The nanobody covers a helical patch on the gamma-soluble NSF attachment protein of a flowering plant (Mesangiospermae), a surface where acidic side chains and a few basic ones lie beside a cluster of aromatic and aliphatic residues.

The target sequence is: MPDHQIAAMEPDPIAVGASSSPARASELYRECGRPQPASDALAKGASALEEKSPEEAIKMYDEACSVLEEDGKEQMAFDLYHAAAALYIKMVKYSDAGALFLRLGSAADKCNAINSQCKAYLSAIIIYLYTHDF

The starting binder is: EVQLVESGGGLVQPGGSLRLSCTTSTSLSWFSYMGWYRQAPGKQRELVASITSFGNPNYADSMKGRFTISRDNARNTVFLEMNNLTTEDTAVYYCNAGRGYFYPDDGIYWGQGTQVTVSS

Predicted complex (target, then binder):
């Protein structure tokens, strides 16, 4: 029985290491020319840090987006923008969340992702109105 | 106001070593990355090395193996260790720092530069 599909499911040694050091795993993936797994490792690390170290989680989401953008895959980063913005809102950092939605809107515009662009700019406007009505 | 101050430049002979320092007026944790660029006379400014807040370095291909970037969070300082220097490394070296990809226009800061001269 051929194991072609089973071989594709074998554990990735770098992915196993990512559970203990997401930044290290991302570095190794990038050195091997694998930017999407590098970004995925950073995103998983960021999610794990959200409650303990939210500021570090934001920076890890930021790096994950940067890795994807450098590879020309900005649309794949949109969910990471949303995760980071949601975390800023939980941190009561509304100004930073608004800026991030503006950034997402610009990235979506560059990609001709009109629905994502409109939602991002609307979210930024809502945050702006909320913070200035106080 | 965020300020970056470079130091450690100077004159060195070919084959020599030099360590540059960049000290920030804020905690390094405020930035998502810091790095070093250089600009030789008549050339465009080019990346030498960068390092994320998580210690993940990135080097320009021509610098790999000779240069090492590192950070010391307690001293708000990023270092560039330069080894086996050649005359082609002569340039003004600039420290930069950014709040990150999420803040491309409003969060990039530059130091004034420090001269490195490699000559016999």

Every structure and every judgment about binding here comes from computation, and none from measurement. Residues are numbered sequentially along each chain, without an antibody numbering scheme.

In the starting model, the binder's CDR3 lies across the target around Asp62, Tyr81 and Arg103, CDR2 sits by target Glu63, and CDR1 reaches target Lys59. Each mutant is made from, and compared with, the best design so far, which I call the template.

We begin with p.Tyr101Gln in CDR3. The tyrosine rests against target Cys65, Ser66, Glu69, Tyr81 and Arg103 and hydrogen-bonds to Tyr81, while its backbone bonds to Asp62 and Arg103. With this substitution, the predicted affinity falls. The mutant has no reliable placement on the target, but glutamine plausibly gives up the ring's packing without supplying enough in return.

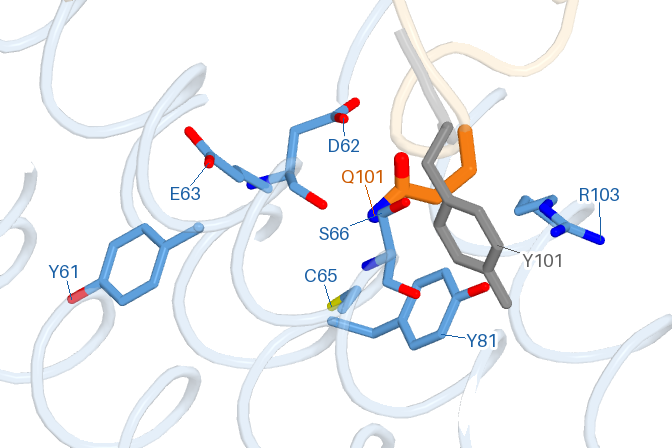
The p.Tyr101Gln mutant is laid onto the template's pose, with the old side chain gray, the new one orange, and target residues including Asp62, Tyr81 and Arg103 blue. Dashes in these pictures mark polar contacts in a single prediction; the text goes by what most predictions agree on, which may be fewer bonds.

In CDR2, p.Phe54Tyr adds a hydroxyl to a ring that leans on target Glu56, Lys59 and Met60. Relative to the template, it seems to leave modelled complex formation unaffected. The tyrosine contacts target Ala23 and Met60 and hydrogen-bonds to Glu63, and binder Ser53 gains a bond to target Glu56. However, binder Thr52 and Asn56 both let go of target Glu63. Gains and losses apparently cancel, and the template keeps phenylalanine.

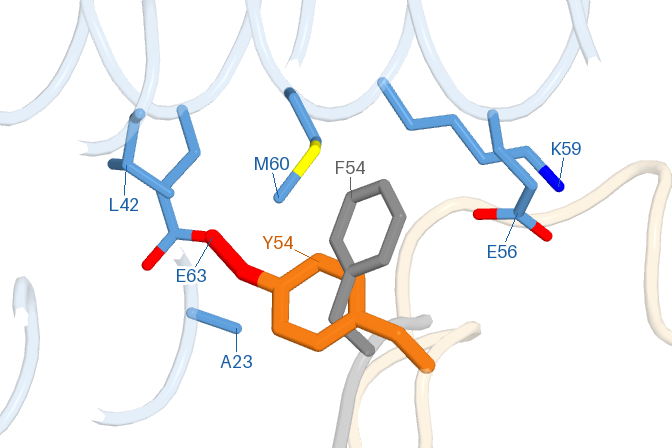
The p.Phe54Tyr substitution is shown with target Ala23, Glu56, Met60 and Glu63.

The substitution p.Ser32Tyr replaces a CDR1 serine that only grazes target Lys59 and Asp62. With it in place, binding is predicted to be weaker than for the template. No dependable contacts emerge, though I suspect there is too little room here for a ring.

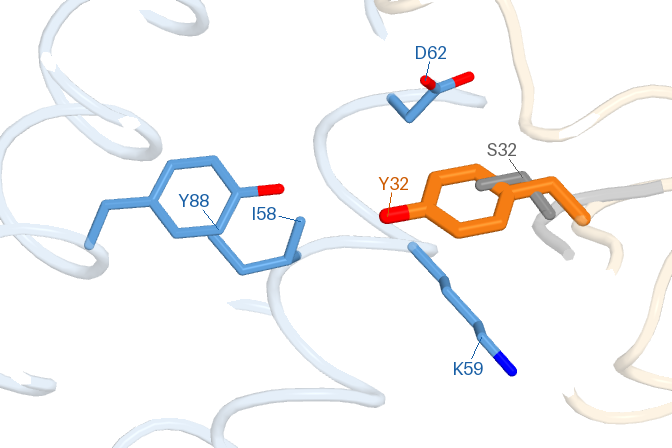
The p.Ser32Tyr substitution appears beside target Ile58, Lys59, Asp62 and Tyr88.

Back in CDR3, p.Phe102Lys changes a residue nestled among target Tyr61, Asp62, Cys65, Tyr81, Ala84 and Leu100, its backbone bonded to Asp62. The computed affinity drops, and the binder's position becomes uncertain. Burying a charged amine in this largely hydrophobic pocket is probably costly, even with an aspartate nearby.

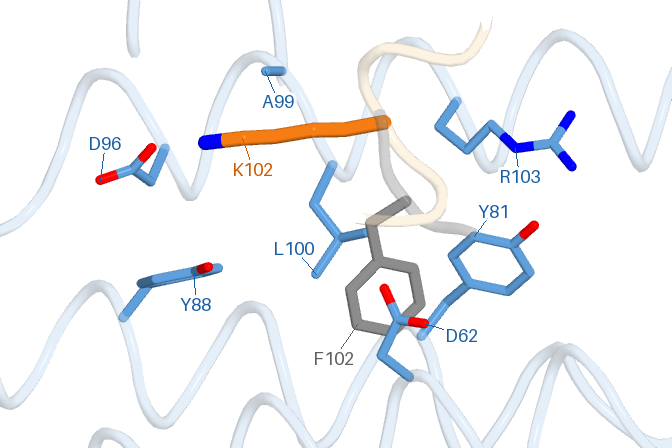
The p.Phe102Lys mutant is overlaid on the template's pose near target Asp62, Tyr81 and Leu100.

With p.Ser32Arg, the serine's light touch on target Lys59 and Asp62 is tested again. The substitution seems to disfavor complex formation in the model, which finds no convincing arrangement. Arginine could in principle pair with the aspartate, but its bulk and the neighboring lysine may count for more.

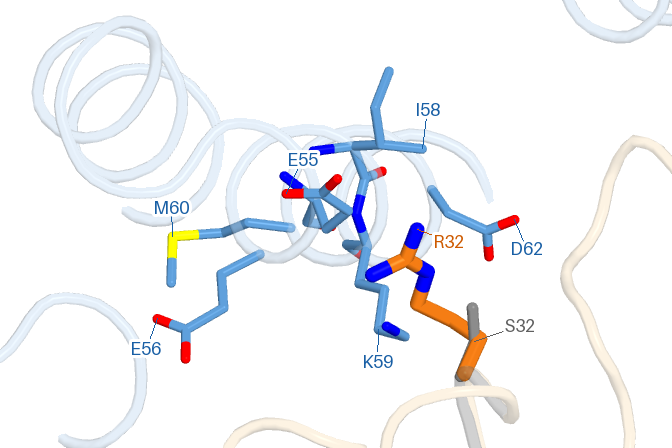
The p.Ser32Arg mutant is superposed on the template beside target Glu55, Lys59 and Asp62.

The next mutant combines p.Phe54Asn and p.Tyr103Asp. The phenylalanine lies against target Glu56, Lys59 and Met60, and the CDR3 tyrosine hydrogen-bonds to target Tyr88. Predicted binding is weaker than for the template, and the interface is unresolved. Losing either aromatic side chain could be responsible, so neither can be blamed alone.

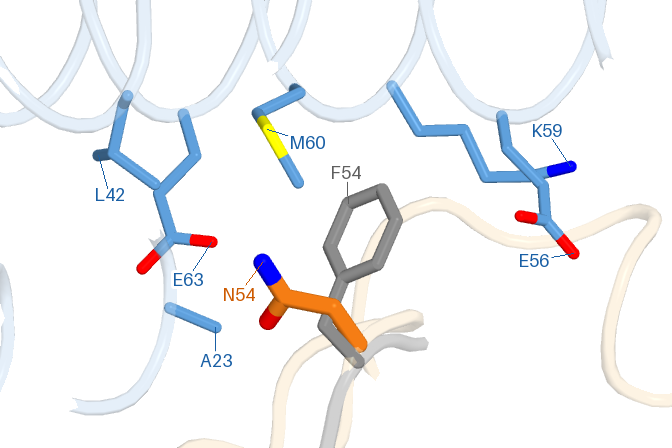
The p.Phe54Asn substitution is laid onto the template's pose near target Glu56, Lys59 and Met60.

Another pair is p.Ser29Ile with p.Phe102Tyr. The CDR1 serine bonds through its backbone to target Lys59, while the phenylalanine fills the pocket by target Ala84 and Leu100. With both changed, the expected affinity declines, leaving no trustworthy geometry. The pocket may not accommodate a hydroxyl, or the branched isoleucine may disturb CDR1.

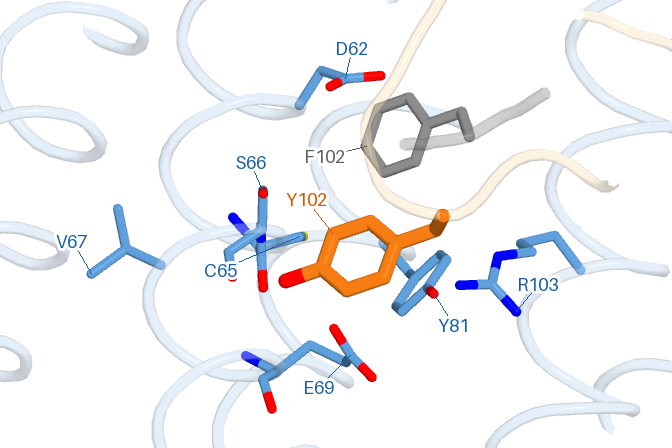
The p.Phe102Tyr substitution is overlaid on the template's pose with target Asp62, Cys65 and Tyr81.

Within CDR1, p.Ser29Gln and p.Ser32Glu lengthen both the serine bonded to target Lys59 and the one skimming Lys59 and Asp62. Relative to the template, the pair is predicted to disfavor complex formation. The contacts cannot be read with confidence, but a glutamate near target Asp62 would invite repulsion, and the glutamine's share is unknown.

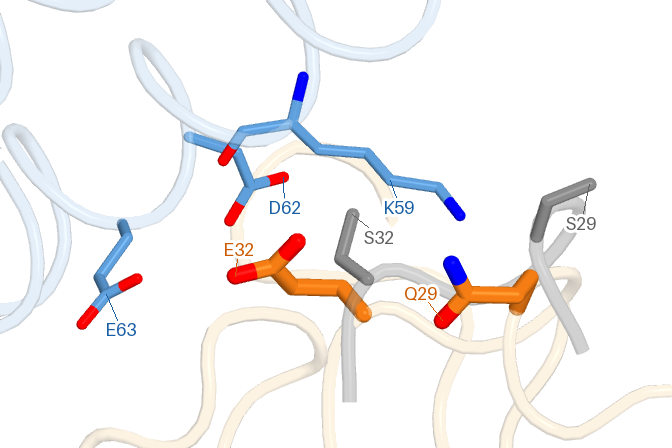
The p.Ser29Gln and p.Ser32Glu substitutions are shown with target Lys59, Asp62 and Glu63.

In p.Arg99Gly, the residue replaced is a CDR3 arginine that forms a salt bridge with target Asp96. Modelled binding is weaker than for the template, with no settled binding mode. Glycine cannot make that bridge, and it may also loosen the loop.

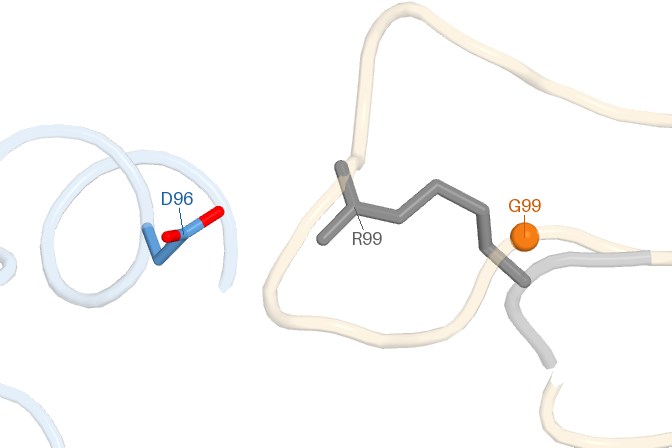
The p.Arg99Gly mutant is superposed on the template opposite target Asp96.

Next come p.Thr52Asp and p.Tyr101Asp together. The CDR2 threonine sits against target Glu63, and the tyrosine spans target Asp62, Glu69, Tyr81 and their neighbors. The predicted affinity falls. Although the mutant cannot be placed securely, both new carboxylates would face acidic target residues, so repulsion at either site is a reasonable guess.

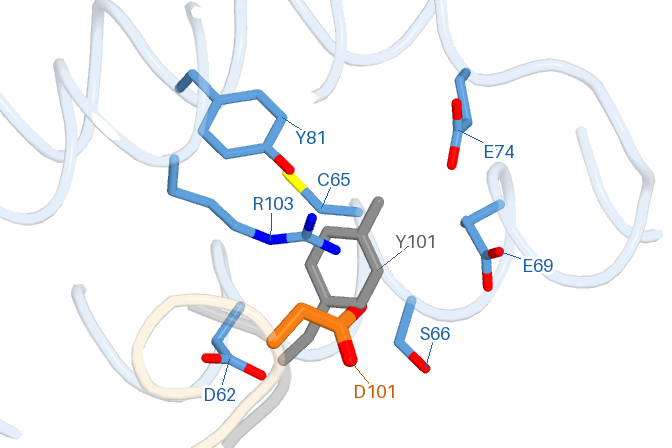
The p.Tyr101Asp substitution is laid onto the template's pose among target Asp62, Glu69, Tyr81 and Arg103.

The substitutions p.Ser32Ala and p.Gly100Ala alter two small residues that brush target Asp62, the serine also brushing Lys59. Together they seem to disfavor the computed complex, whose geometry is left unclear. Such faint contacts do not explain the loss; perhaps the serine's hydroxyl matters, or CDR3 needs glycine's backbone freedom.

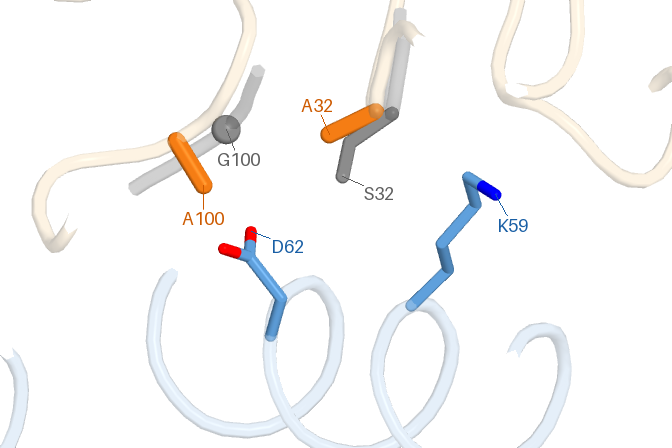
The p.Ser32Ala and p.Gly100Ala substitutions are overlaid on the template's pose by target Lys59 and Asp62.

The substitution p.Tyr101Arg returns to the tyrosine that covers target Cys65, Ser66, Glu69, Tyr81 and Arg103. With it in place, predicted binding is stronger than for the template. Arginine keeps the backbone bonds to target Asp62 and Arg103 and the packing against Cys65 and Tyr81. It adds salt bridges to Asp62 and Glu69, plus hydrogen bonds to Ser66 and the Asp62 backbone. Its long stem probably stands in for the ring while its charge complements the acids.

The neighbors adjust too. Binder Ser32 now hydrogen-bonds to target Asp62, the backbone of binder Phe102 switches from target Asp62 to Tyr88, and binder Tyr103 trades its bond to target Tyr88 for contact with Ile58. This mutant becomes the template.

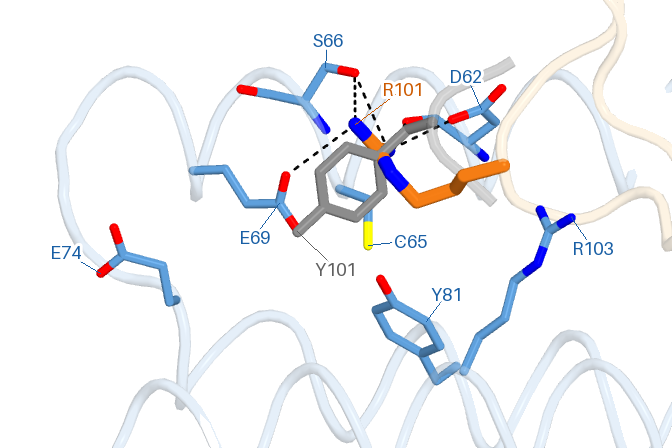
The p.Tyr101Arg substitution is shown with target Asp62, Ser66, Glu69 and Tyr81.

On this background, p.Ser29Gly and p.Gly100Met change the serine whose backbone holds target Lys59 and the glycine just within reach of target Asp62 and Arg103. The computed affinity falls sharply, and no credible complex emerges. Methionine may crowd the loop beside binder Arg101, though extra flexibility in CDR1 could contribute.

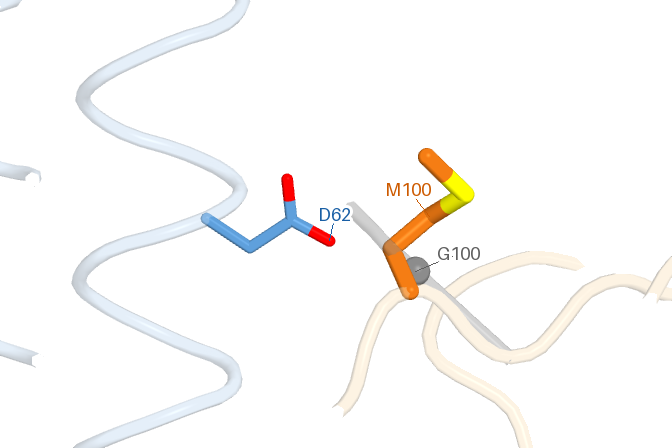
The p.Gly100Met substitution is superposed on the template near target Asp62.

In CDR2, p.Asn56His replaces an asparagine that hydrogen-bonds to target Glu63. Relative to the template, it seems to favor complex formation in the model. Histidine bonds instead to target Glu27 and Arg30 and lies against Arg30. The larger polar side chain apparently engages more of this edge of the site, and it is carried forward with p.Tyr101Arg.

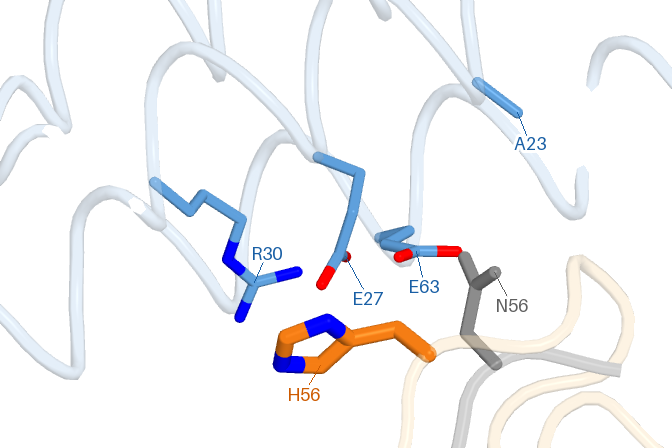
The p.Asn56His substitution appears with target Ala23, Glu27, Arg30 and Glu63.

With p.Arg101Pro, we exchange the arginine that bridges target Asp62 and Glu69 and bonds through its backbone to Asp62 and Arg103. Binding is predicted to be far weaker than for the template, with no well-defined placement. Proline has neither the charge nor a backbone amide hydrogen, so it likely undermines both kinds of contact.

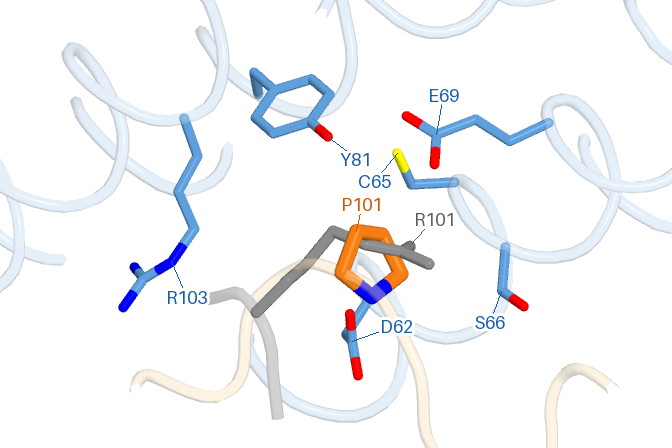
The p.Arg101Pro substitution is shown beside target Asp62, Glu69 and Arg103.

The pair p.Ser32Glu and p.Phe102Asp alters the serine now bonded to target Asp62 and the pocket phenylalanine, which in this template also reaches target Leu80. The expected affinity plunges, and the contacts are indeterminate. An acid beside target Asp62 and an acid in a hydrophobic pocket are both plausible causes.

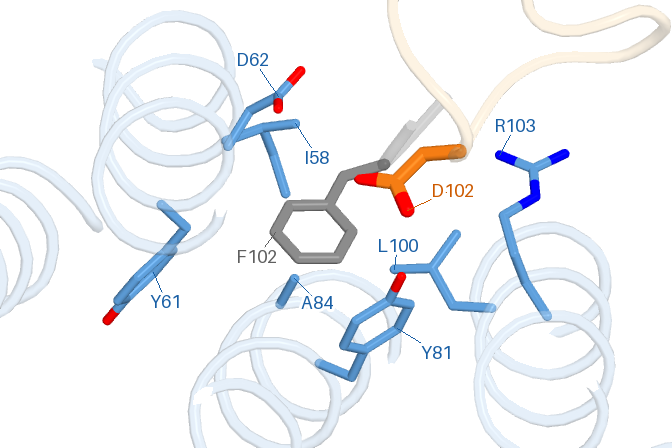
The p.Phe102Asp substitution is laid onto the template's pose among target Tyr61, Tyr81, Ala84 and Leu100.

The substitution p.Arg101Phe puts a ring where arginine pairs with target Asp62 and Glu69 and runs along Cys65 and Tyr81. It is predicted to disfavor complex formation strongly. There is no firm structure to inspect, but phenylalanine's side chain offers neither salt bridges nor hydrogen bonds, suggesting that packing alone is insufficient here.

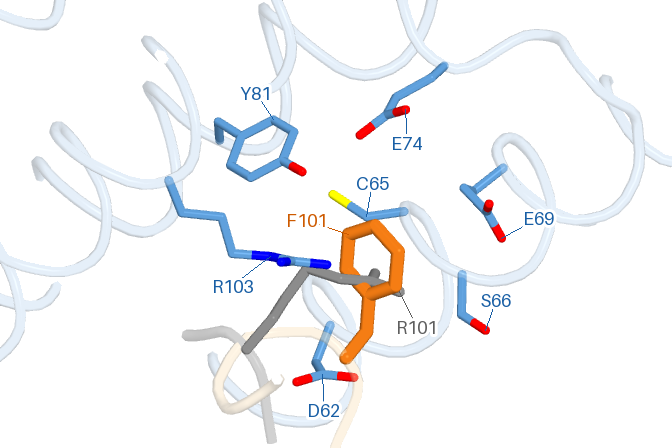
The p.Arg101Phe substitution appears with target Asp62, Cys65, Glu69 and Tyr81.

In CDR2 again, p.His56Arg comes with p.Pro57Thr. The histidine engages target Glu27 and Arg30, while the proline has no persistent contact in this template. With both substitutions in place, predicted binding is stronger. Binder Arg56 forms salt bridges with target Glu63 and Glu70, hydrogen-bonds to Ser66 and lies against Arg30, Glu63 and Val67, whereas binder Thr57 only skims target Arg30. Binder Asn58 gains a bond to target Glu70, and binder Arg101 now rests against target Ser66 instead of bonding to it. The new bridges probably outweigh the like charge of target Arg30 nearby, though removing proline may also help the loop adjust. Both substitutions are kept.

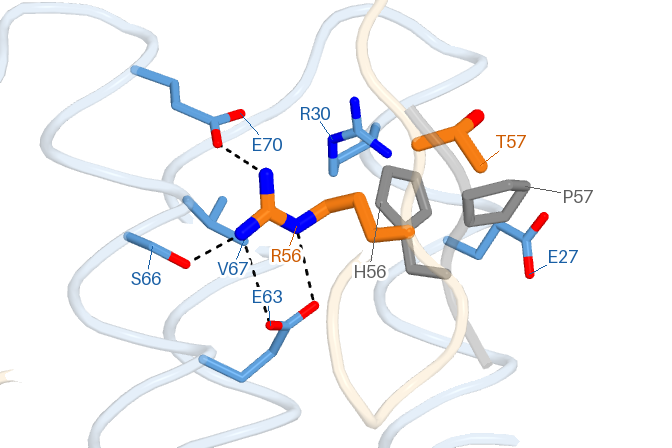
The p.His56Arg and p.Pro57Thr substitutions are shown with target Arg30, Glu63, Ser66, Val67 and Glu70.

That mutant is the best design overall, differing from the start by p.Asn56Arg, p.Pro57Thr and p.Tyr101Arg. Its predicted binding is far better than the starting binder's, although the interface is modelled with only moderate confidence.

Its sequence is: EVQLVESGGGLVQPGGSLRLSCTTSTSLSWFSYMGWYRQAPGKQRELVASITSFGRTNYADSMKGRFTISRDNARNTVFLEMNNLTTEDTAVYYCNAGRGRFYPDDGIYWGQGTQVTVSS

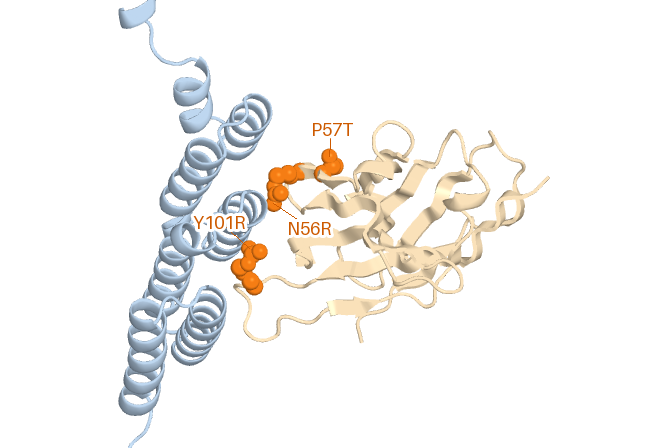
The whole final complex is shown with the target pale blue, the binder pale orange, and side chains that differ from the start as orange spheres.

For this target, the predictions favor a hydrophobic anchor accompanied by long, positively charged side chains placed to reach pairs of acids. Binder Phe102 supplies the anchor, among target Tyr61, Cys65, Leu80, Tyr81, Ala84 and Leu100. Binder Arg101 bridges target Asp62 and Glu69, and binder Arg56, tested only alongside Thr57, bridges target Glu63 and Glu70. The models also favor keeping binder Arg99, although its starting salt bridge is not among the final contacts, and an aromatic ring at binder position 54, where phenylalanine and tyrosine serve about equally against target Met60.

Positive charge is not favored everywhere, since arginine at binder position 32 and lysine at 102 each lower predicted affinity. Binder Ser29, Ser32 and Gly100 are best left as they are, though the evidence for 29 and 100 comes only from double mutants. The predictions argue against bulk at binder position 32, polar groups in the hydrophobic pocket, and trading away the arginine at 101. They also discourage new acids facing this already acidic surface, as every mutant carrying one, always with a second substitution, is predicted to bind less well.